Nanobody design against a cupin domain protein

The binder covered a patch of strands and flanking loops on a cupin domain protein from Eubacteriales. This surface offered hydrophobic side chains, several charged residues and backbone groups available for hydrogen bonding.

Target sequence: MNAENLSVFPAGKPNDAYAEYFTGQSYLAMLSTEQVVIGNVTFEPGCRNHWHIHHADKGGGQILLVTAGRGYYQEWGKEARELKPGDAVAIPAGVKHWHGAAPDSWFQHLAVEVPGEYCRNEWCEPVTGEDYDKLG

Starting nanobody (VHH): QVQLQESGGGLVQAGGSLRLSCAASGFTGLIVLIGWYRQAPGKEREFVAAILLLGGLTYADSVKGRFTISRDNAKNTVYLQMNSLKPEDTAVYYCAAVVDRPTYFERYWGQGTQVTVSS

Modelled complex:
Amino acid sequence: MNAENLSVFPAGKPNDAYAEYFTGQSYLAMLSTEQVVIGNVTFEPGCRNHWHIHHADKGGGQILLVTAGRGYYQEWGKEARELKPGDAVAIPAGVKHWHGAAPDSWFQHLAVEVPGEYCRNEWCEPVTGEDYDKLG
Amino acid sequence: QVQLQESGGGLVQAGGSLRLSCAASGFTGLIVLIGWYRQAPGKEREFVAAILLLGGLTYADSVKGRFTISRDNAKNTVYLQMNSLKPEDTAVYYCAAVVDRPTYFERYWGQGTQVTVSS
């Protein structure tokens, strides 16, 4: 697979550990595993995670730092927002959302786990092809 | 060598509680997922709950609000507190861990512990 060299961060390996939460092929490299957990997540064209919610009693959520390609972030009930390298998205705890590659582009972002109390994820339904294919 | 040892299973009446433990030992790599799956007779193994390095805790819909997964940082042990148990929770419960290897993620399974919930 030709996911390497999209940015200065390694793309890692096929994301088998989280595959059930994604439609399409993604790749994961763990960059920081202490203090604040940071992974580099790479999406093939068409790849996106399912709708999901980051829950926490305090703090929590996730920050995306886009490092390569073109993708989308969408909160439930809102229009999708196109993402490009250099963009940052602060995803609050409690917000149902998804993110992933545009249909015709690779996409890569750092995932920064925001510290919190009793952090947990609720994975919801897949983003349907019907809804996803309307994006450019 | 990574080993996962479950304990805490048994027979319990509906509405009761059990606490499962999974002792993890022999780690030579980073654990990115540790949690619980279960398999009822004649059915496929299904996800129950896990602690993920990215994303924290996650639960199957069927156990939300009744089961709680937790970790003892000092003992390298993961727990599953099971409350308000139902006959449909009867299954063999398996501890599972996923380890970050250089070119792949490797999954490990414990031997399983039986949970039987009588009606």

All structures and outcomes here were computed predictions, and none was checked by experiment. Residues were numbered sequentially along each chain, not by an antibody scheme.

At the start, the binder's CDR2 lay against target Y18, M30 and V37 and paired its backbone with C119 and N121. CDR1 met target M30 and T33, while CDR3 reached K13. Each candidate was built from the current lead and compared with it.

1. It would seem that L54I, T58V and V98I left predicted affinity higher. In CDR2, I54 kept the backbone hydrogen bond to target Y18 but lost L28 and V37, while V58 traded a hydrogen bond to target N121 for hydrophobic contact with W123. In CDR3, the longer I98 settled against target A17. The three effects could not be separated, and all were carried forward.

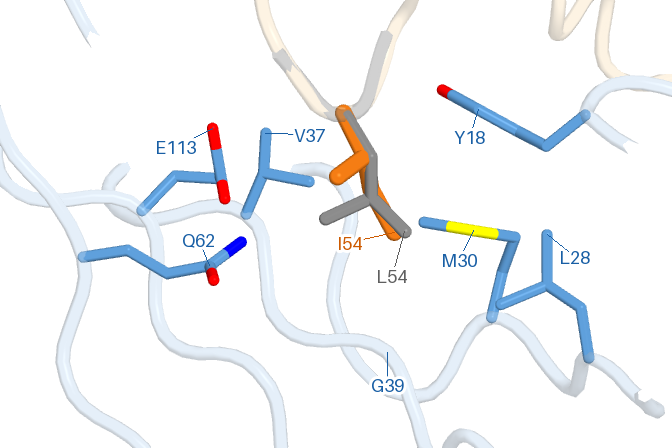
Binder L54I, old side chain gray and new orange, with target residues including Y18, M30 and E113 in blue. Throughout, dashed lines are the polar contacts of just the one model drawn; the text goes by what most predictions agree on, which may be fewer bonds.

2. Following L52F and T103R, modelled affinity increased over the current lead. In CDR2, F52 kept contact with target Y18 and added Y21, plausibly because an aromatic ring suited the two tyrosines. CDR3 position 103 only grazed target K13, before and after. Both mutations were kept.

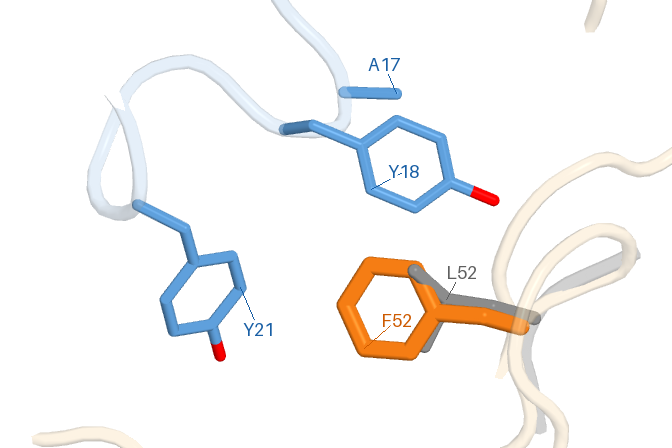
Binder L52F beside target A17, Y18 and Y21.

3. Binding was computed for I54L with Y104R, which neither helped nor hurt. Leucine at binder position 54 regained target V37, and CDR3 position 104 stayed at the fringe of target K13. Unless the effects cancelled, either hydrophobic isomer served at 54. The current lead stood.

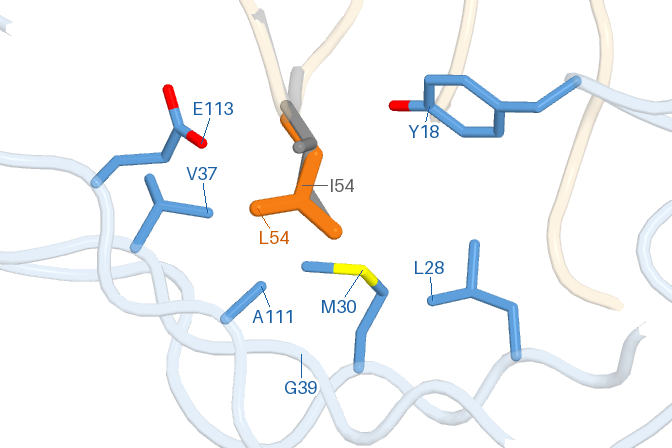
Binder I54L among target Y18, M30, V37 and E113.

4. L53F and G55R appeared to leave predicted affinity far lower. In the current lead's CDR2, L53 rested on target M30, T33 and V37, and the G55 backbone hydrogen-bonded to target E113 and N121. The candidate could not be placed reliably, so its contacts were unknown, though crowding was a possible cause. It was dropped.

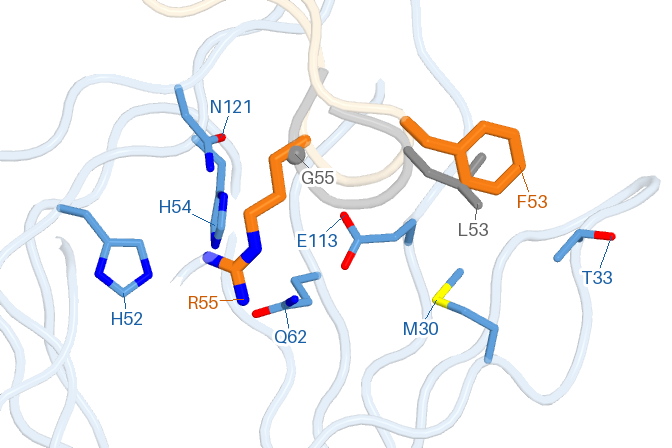
Binder G55R and L53F with target M30, T33, E113 and N121.

5. After L33F and L53F, computed affinity decreased. In CDR1, position 33 lost its faint contact with target A17, while binder F53 held T33 and V37 but lost M30. Despite new contacts elsewhere, binder G55 lost its bond to target N121, and framework K64 its salt bridge to target E122, suggesting a shifted fit. Neither mutation was kept.

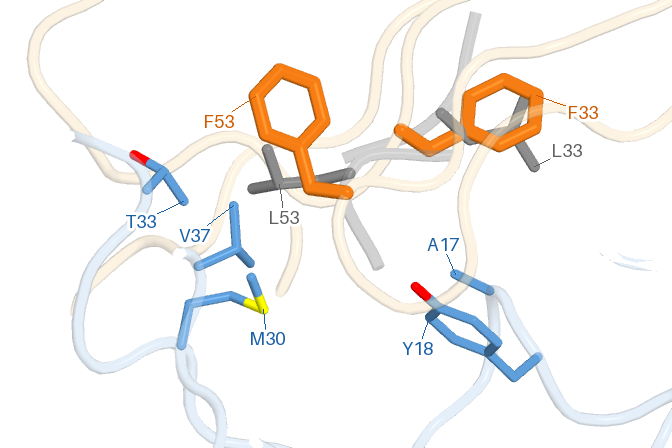
Binder L53F and L33F with target A17, M30, T33 and V37.

6. Binding was modelled for L33R with Y104R, which helped. Where leucine had only brushed target A17, R33 hydrogen-bonded to its backbone and formed a salt bridge with target E20. Binder R104 remained marginal to target K13. The new polar bonds offered a plausible explanation, although L33R was never tried alone. This candidate became the current lead.

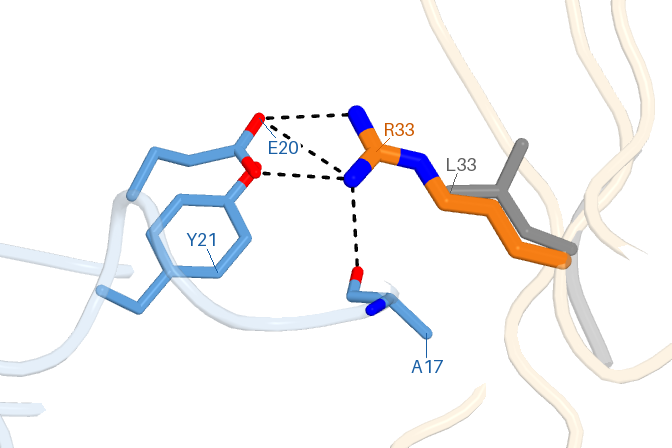
Binder L33R near target A17, E20 and Y21.

7. It would seem that R33N and R104G left expected affinity lower. The shorter, neutral N33 still bonded to the target A17 backbone but lost the E20 salt bridge, while G104, like arginine, hardly met target K13. This fitted a role for charge at 33, without isolating it. Both arginines stayed.

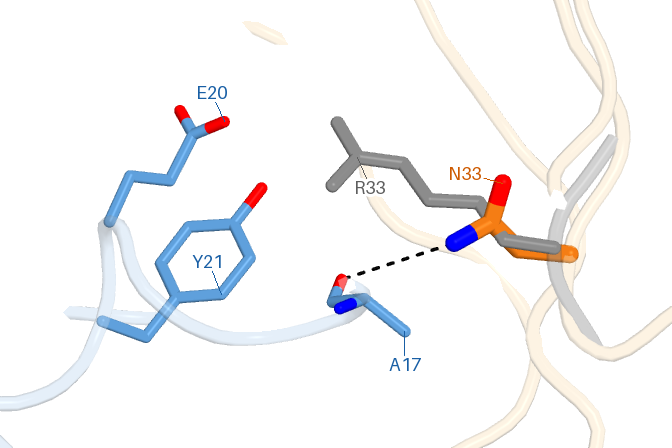
Binder R33N near target A17, E20 and Y21.

8. With L57D and D100W, predicted affinity fell sharply. In CDR2, D57 retained the backbone bonds to target C119 and N121 and the contact with R120. In CDR3, W100 exchanged a salt bridge with target K13 for packing against K13, L28, A29 and M30. Losing that charge pair or partly burying the new aspartate may have been costly. Both mutations were discarded.

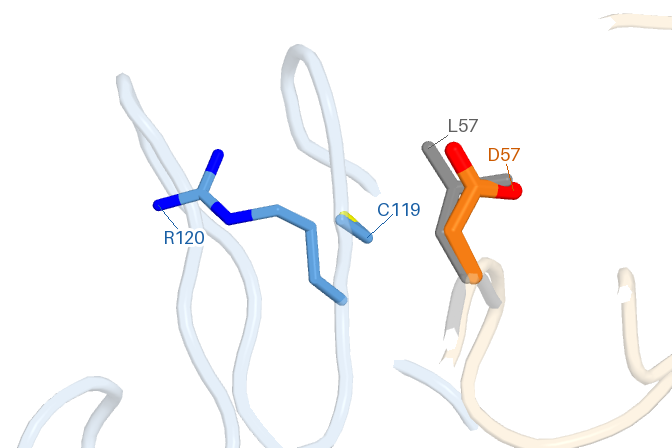
Binder L57D alongside target C119 and R120.

9. L30F and D100L were evaluated together and hurt modelled binding. In CDR1, F30 kept target T33 but lost M30. Binder L100 reached M30 but could not form the salt bridge to target K13, and binder R101 lost its backbone bond to that lysine too. The current lead was unchanged.

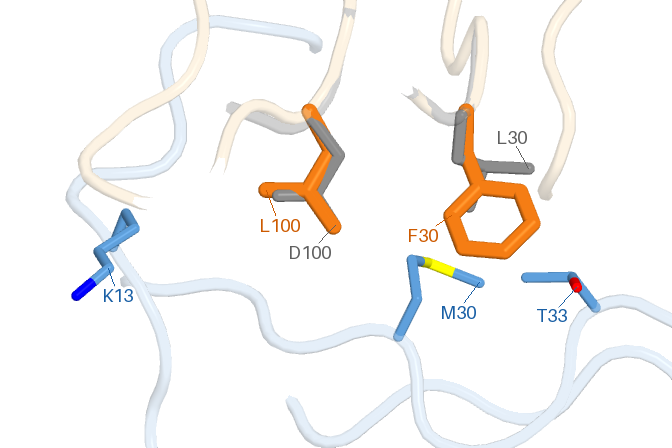
Binder L30F and D100L with target K13, M30 and T33.

10. V58E and R103Y seemed to leave computed affinity much lower. Binder V58 had lain against target N121 and W123. E58 instead hydrogen-bonded to Y21 and W123, while binder G55 lost its bond to N121. Position 103 still scarcely reached target K13. The new bonds perhaps failed to repay the cost of stripping water from a carboxylate. The candidate was set aside.

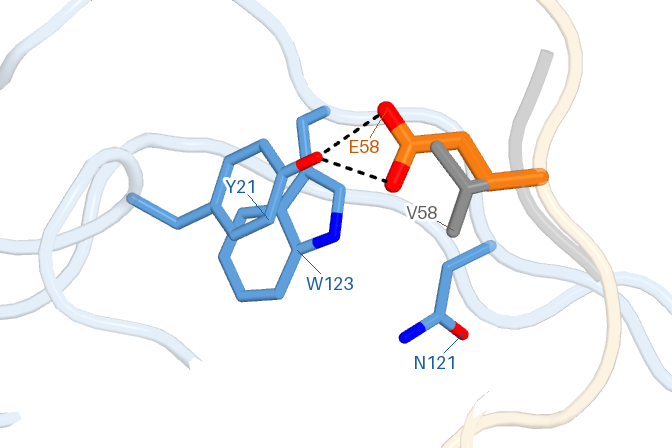
Binder V58E among target Y21, N121 and W123.

11. Following R33H and G56I, modelled affinity dropped steeply. H33 kept the bond to target A17 but lost the E20 salt bridge. In CDR2, G56 had only skimmed target C119, whereas I56 pressed against C119, R120 and N121. Binder L30 and L53 lost target M30, and F52 lost Y21, as though the added bulk had displaced the binder. Neither mutation was retained.

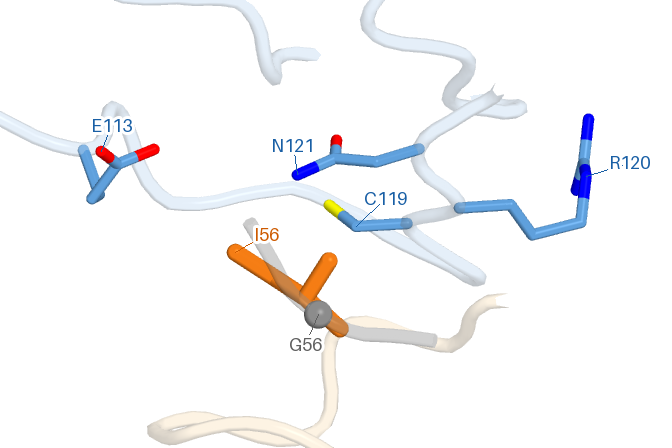
Binder G56I beside target C119, R120 and N121.

12. Binding was predicted for F52L with I54L, which weakened it. Binder L52 kept target Y18 but lost Y21, while L54 added packing with Y18 and V37. Since I54L had been part of the neutral candidate 3, the missing ring was the likelier cause, though it was not isolated. The current lead remained.

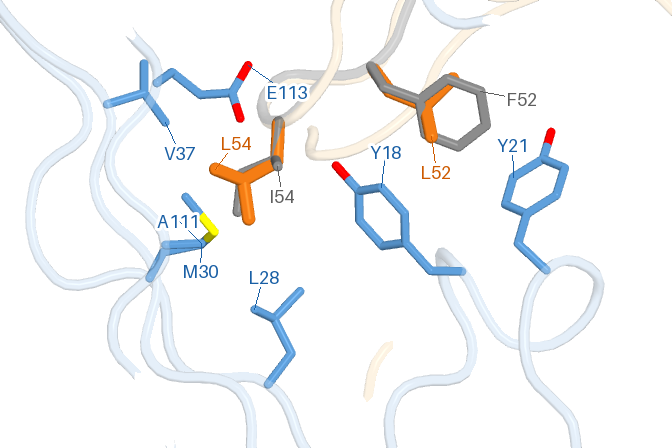
Binder I54L and F52L with target Y18, Y21, M30 and V37.

13. It would seem that V32W and F52M left predicted affinity far lower. In CDR1, V32 had made only glancing contacts, whereas W32 leaned on target A17, L28 and M30. Binder M52 lost target Y21, L53 lost V37, and F105 lost L28. Either tryptophan's bulk or the loss of the ring at 52 could have contributed. The pair was dropped.

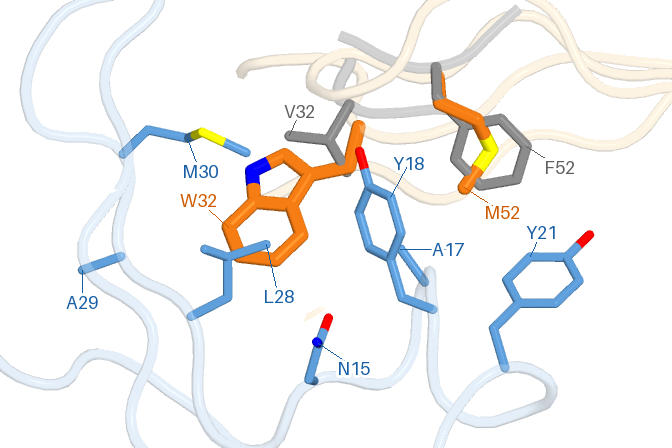
Binder V32W and F52M with target A17, Y18, Y21, L28 and M30.

14. After G56V and R104D, expected affinity decreased greatly. V56 met target C119, R120 and N121, and the same M30 and Y21 contacts vanished as in candidate 11, again suggesting too little room for a branched side chain. Binder D104 remained peripheral to target K13, although the charge reversal may also have mattered. Neither was carried forward.

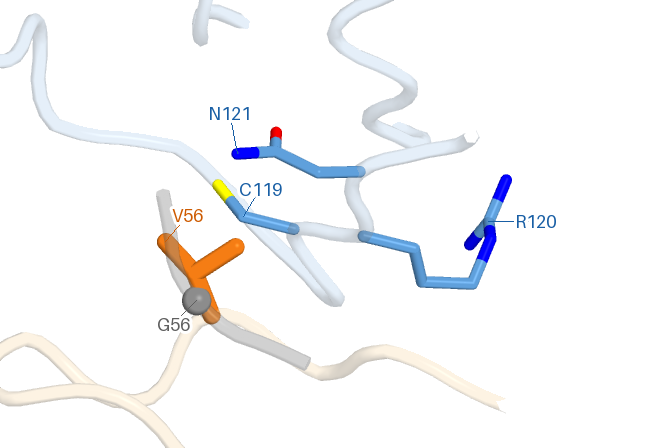
Binder G56V beside target C119, R120 and N121.

15. Binding was computed for V32K, G55I and R104Y, which hurt it severely. Binder positions 32 and 104 had touched the target only lightly, whereas G55 had bonded to E113 and N121. No dependable arrangement emerged, so new contacts could not explain the result. As in candidate 4, G55 had been replaced alongside other changes. The current lead stood.

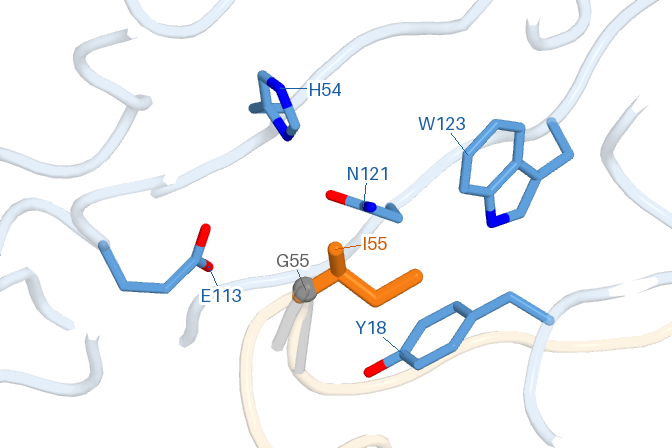
Binder G55I, laid onto the current lead's pose, with target Y18, E113, N121 and W123.

16. L53V and D100Y appeared to leave modelled affinity lower. The shorter V53 held target M30 and V37 but no longer reached T33. Y100 replaced the salt bridge to target K13 with packing against K13, A29 and M30, and the backbone bond to K13 passed from binder R101 to P102. Neither mutation was kept.

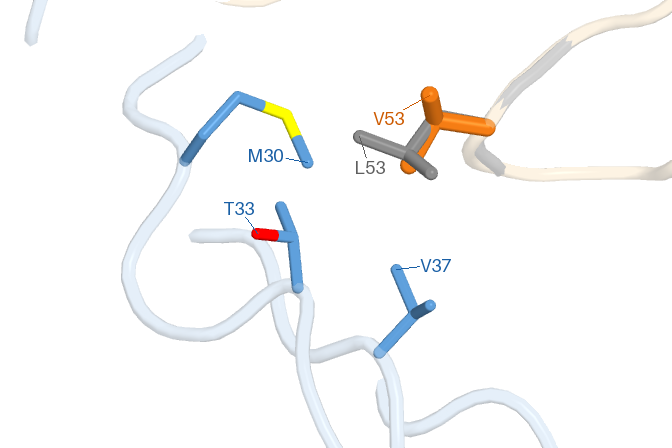
Binder L53V among target M30, T33 and V37.

The best design overall was candidate 6, carrying L33R, L52F, L54I, T58V, V98I, T103R and Y104R. It was predicted to bind far better than the starting nanobody, and its interface was modelled with confidence.

Final sequence: QVQLQESGGGLVQAGGSLRLSCAASGFTGLIVRIGWYRQAPGKEREFVAAIFLIGGLVYADSVKGRFTISRDNAKNTVYLQMNSLKPEDTAVYYCAAIVDRPRRFERYWGQGTQVTVSS

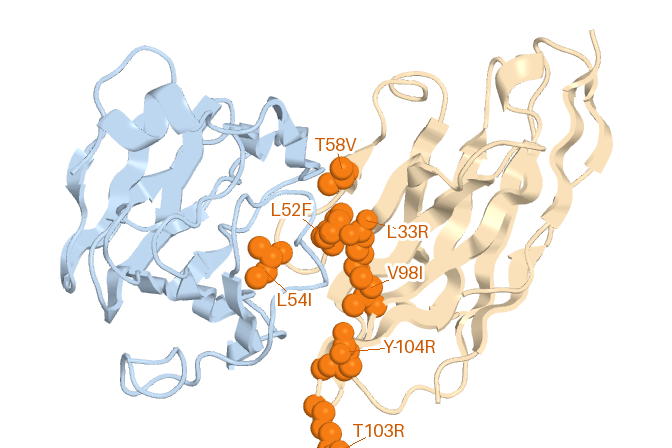
The whole final complex, target pale blue and binder pale orange, with side chains that differ from the start as orange spheres.

Because mutations always came in groups, the preferences of single positions were inferences. The predictions favored a hydrophobic CDR2: an aromatic ring at 52 against target Y18 and Y21, leucine at 53 across M30, T33 and V37, isoleucine or leucine at 54, and valine at 58 against W123. The backbones of binder G55 and L57 secured this loop along target C119 and N121, while binder L30, I98 and F105 extended the packing.

Around that core, the predictions favored complementary charges: binder R33 with target E20, D100 with K13, and the unvaried K64 with E122. They disfavored candidates that replaced glycine at binder position 55 or 56, put acids at 57 or 58, enlarged 30, 32 or 53, or gave up the salt bridge at 33 or 100, even when more packing came in exchange.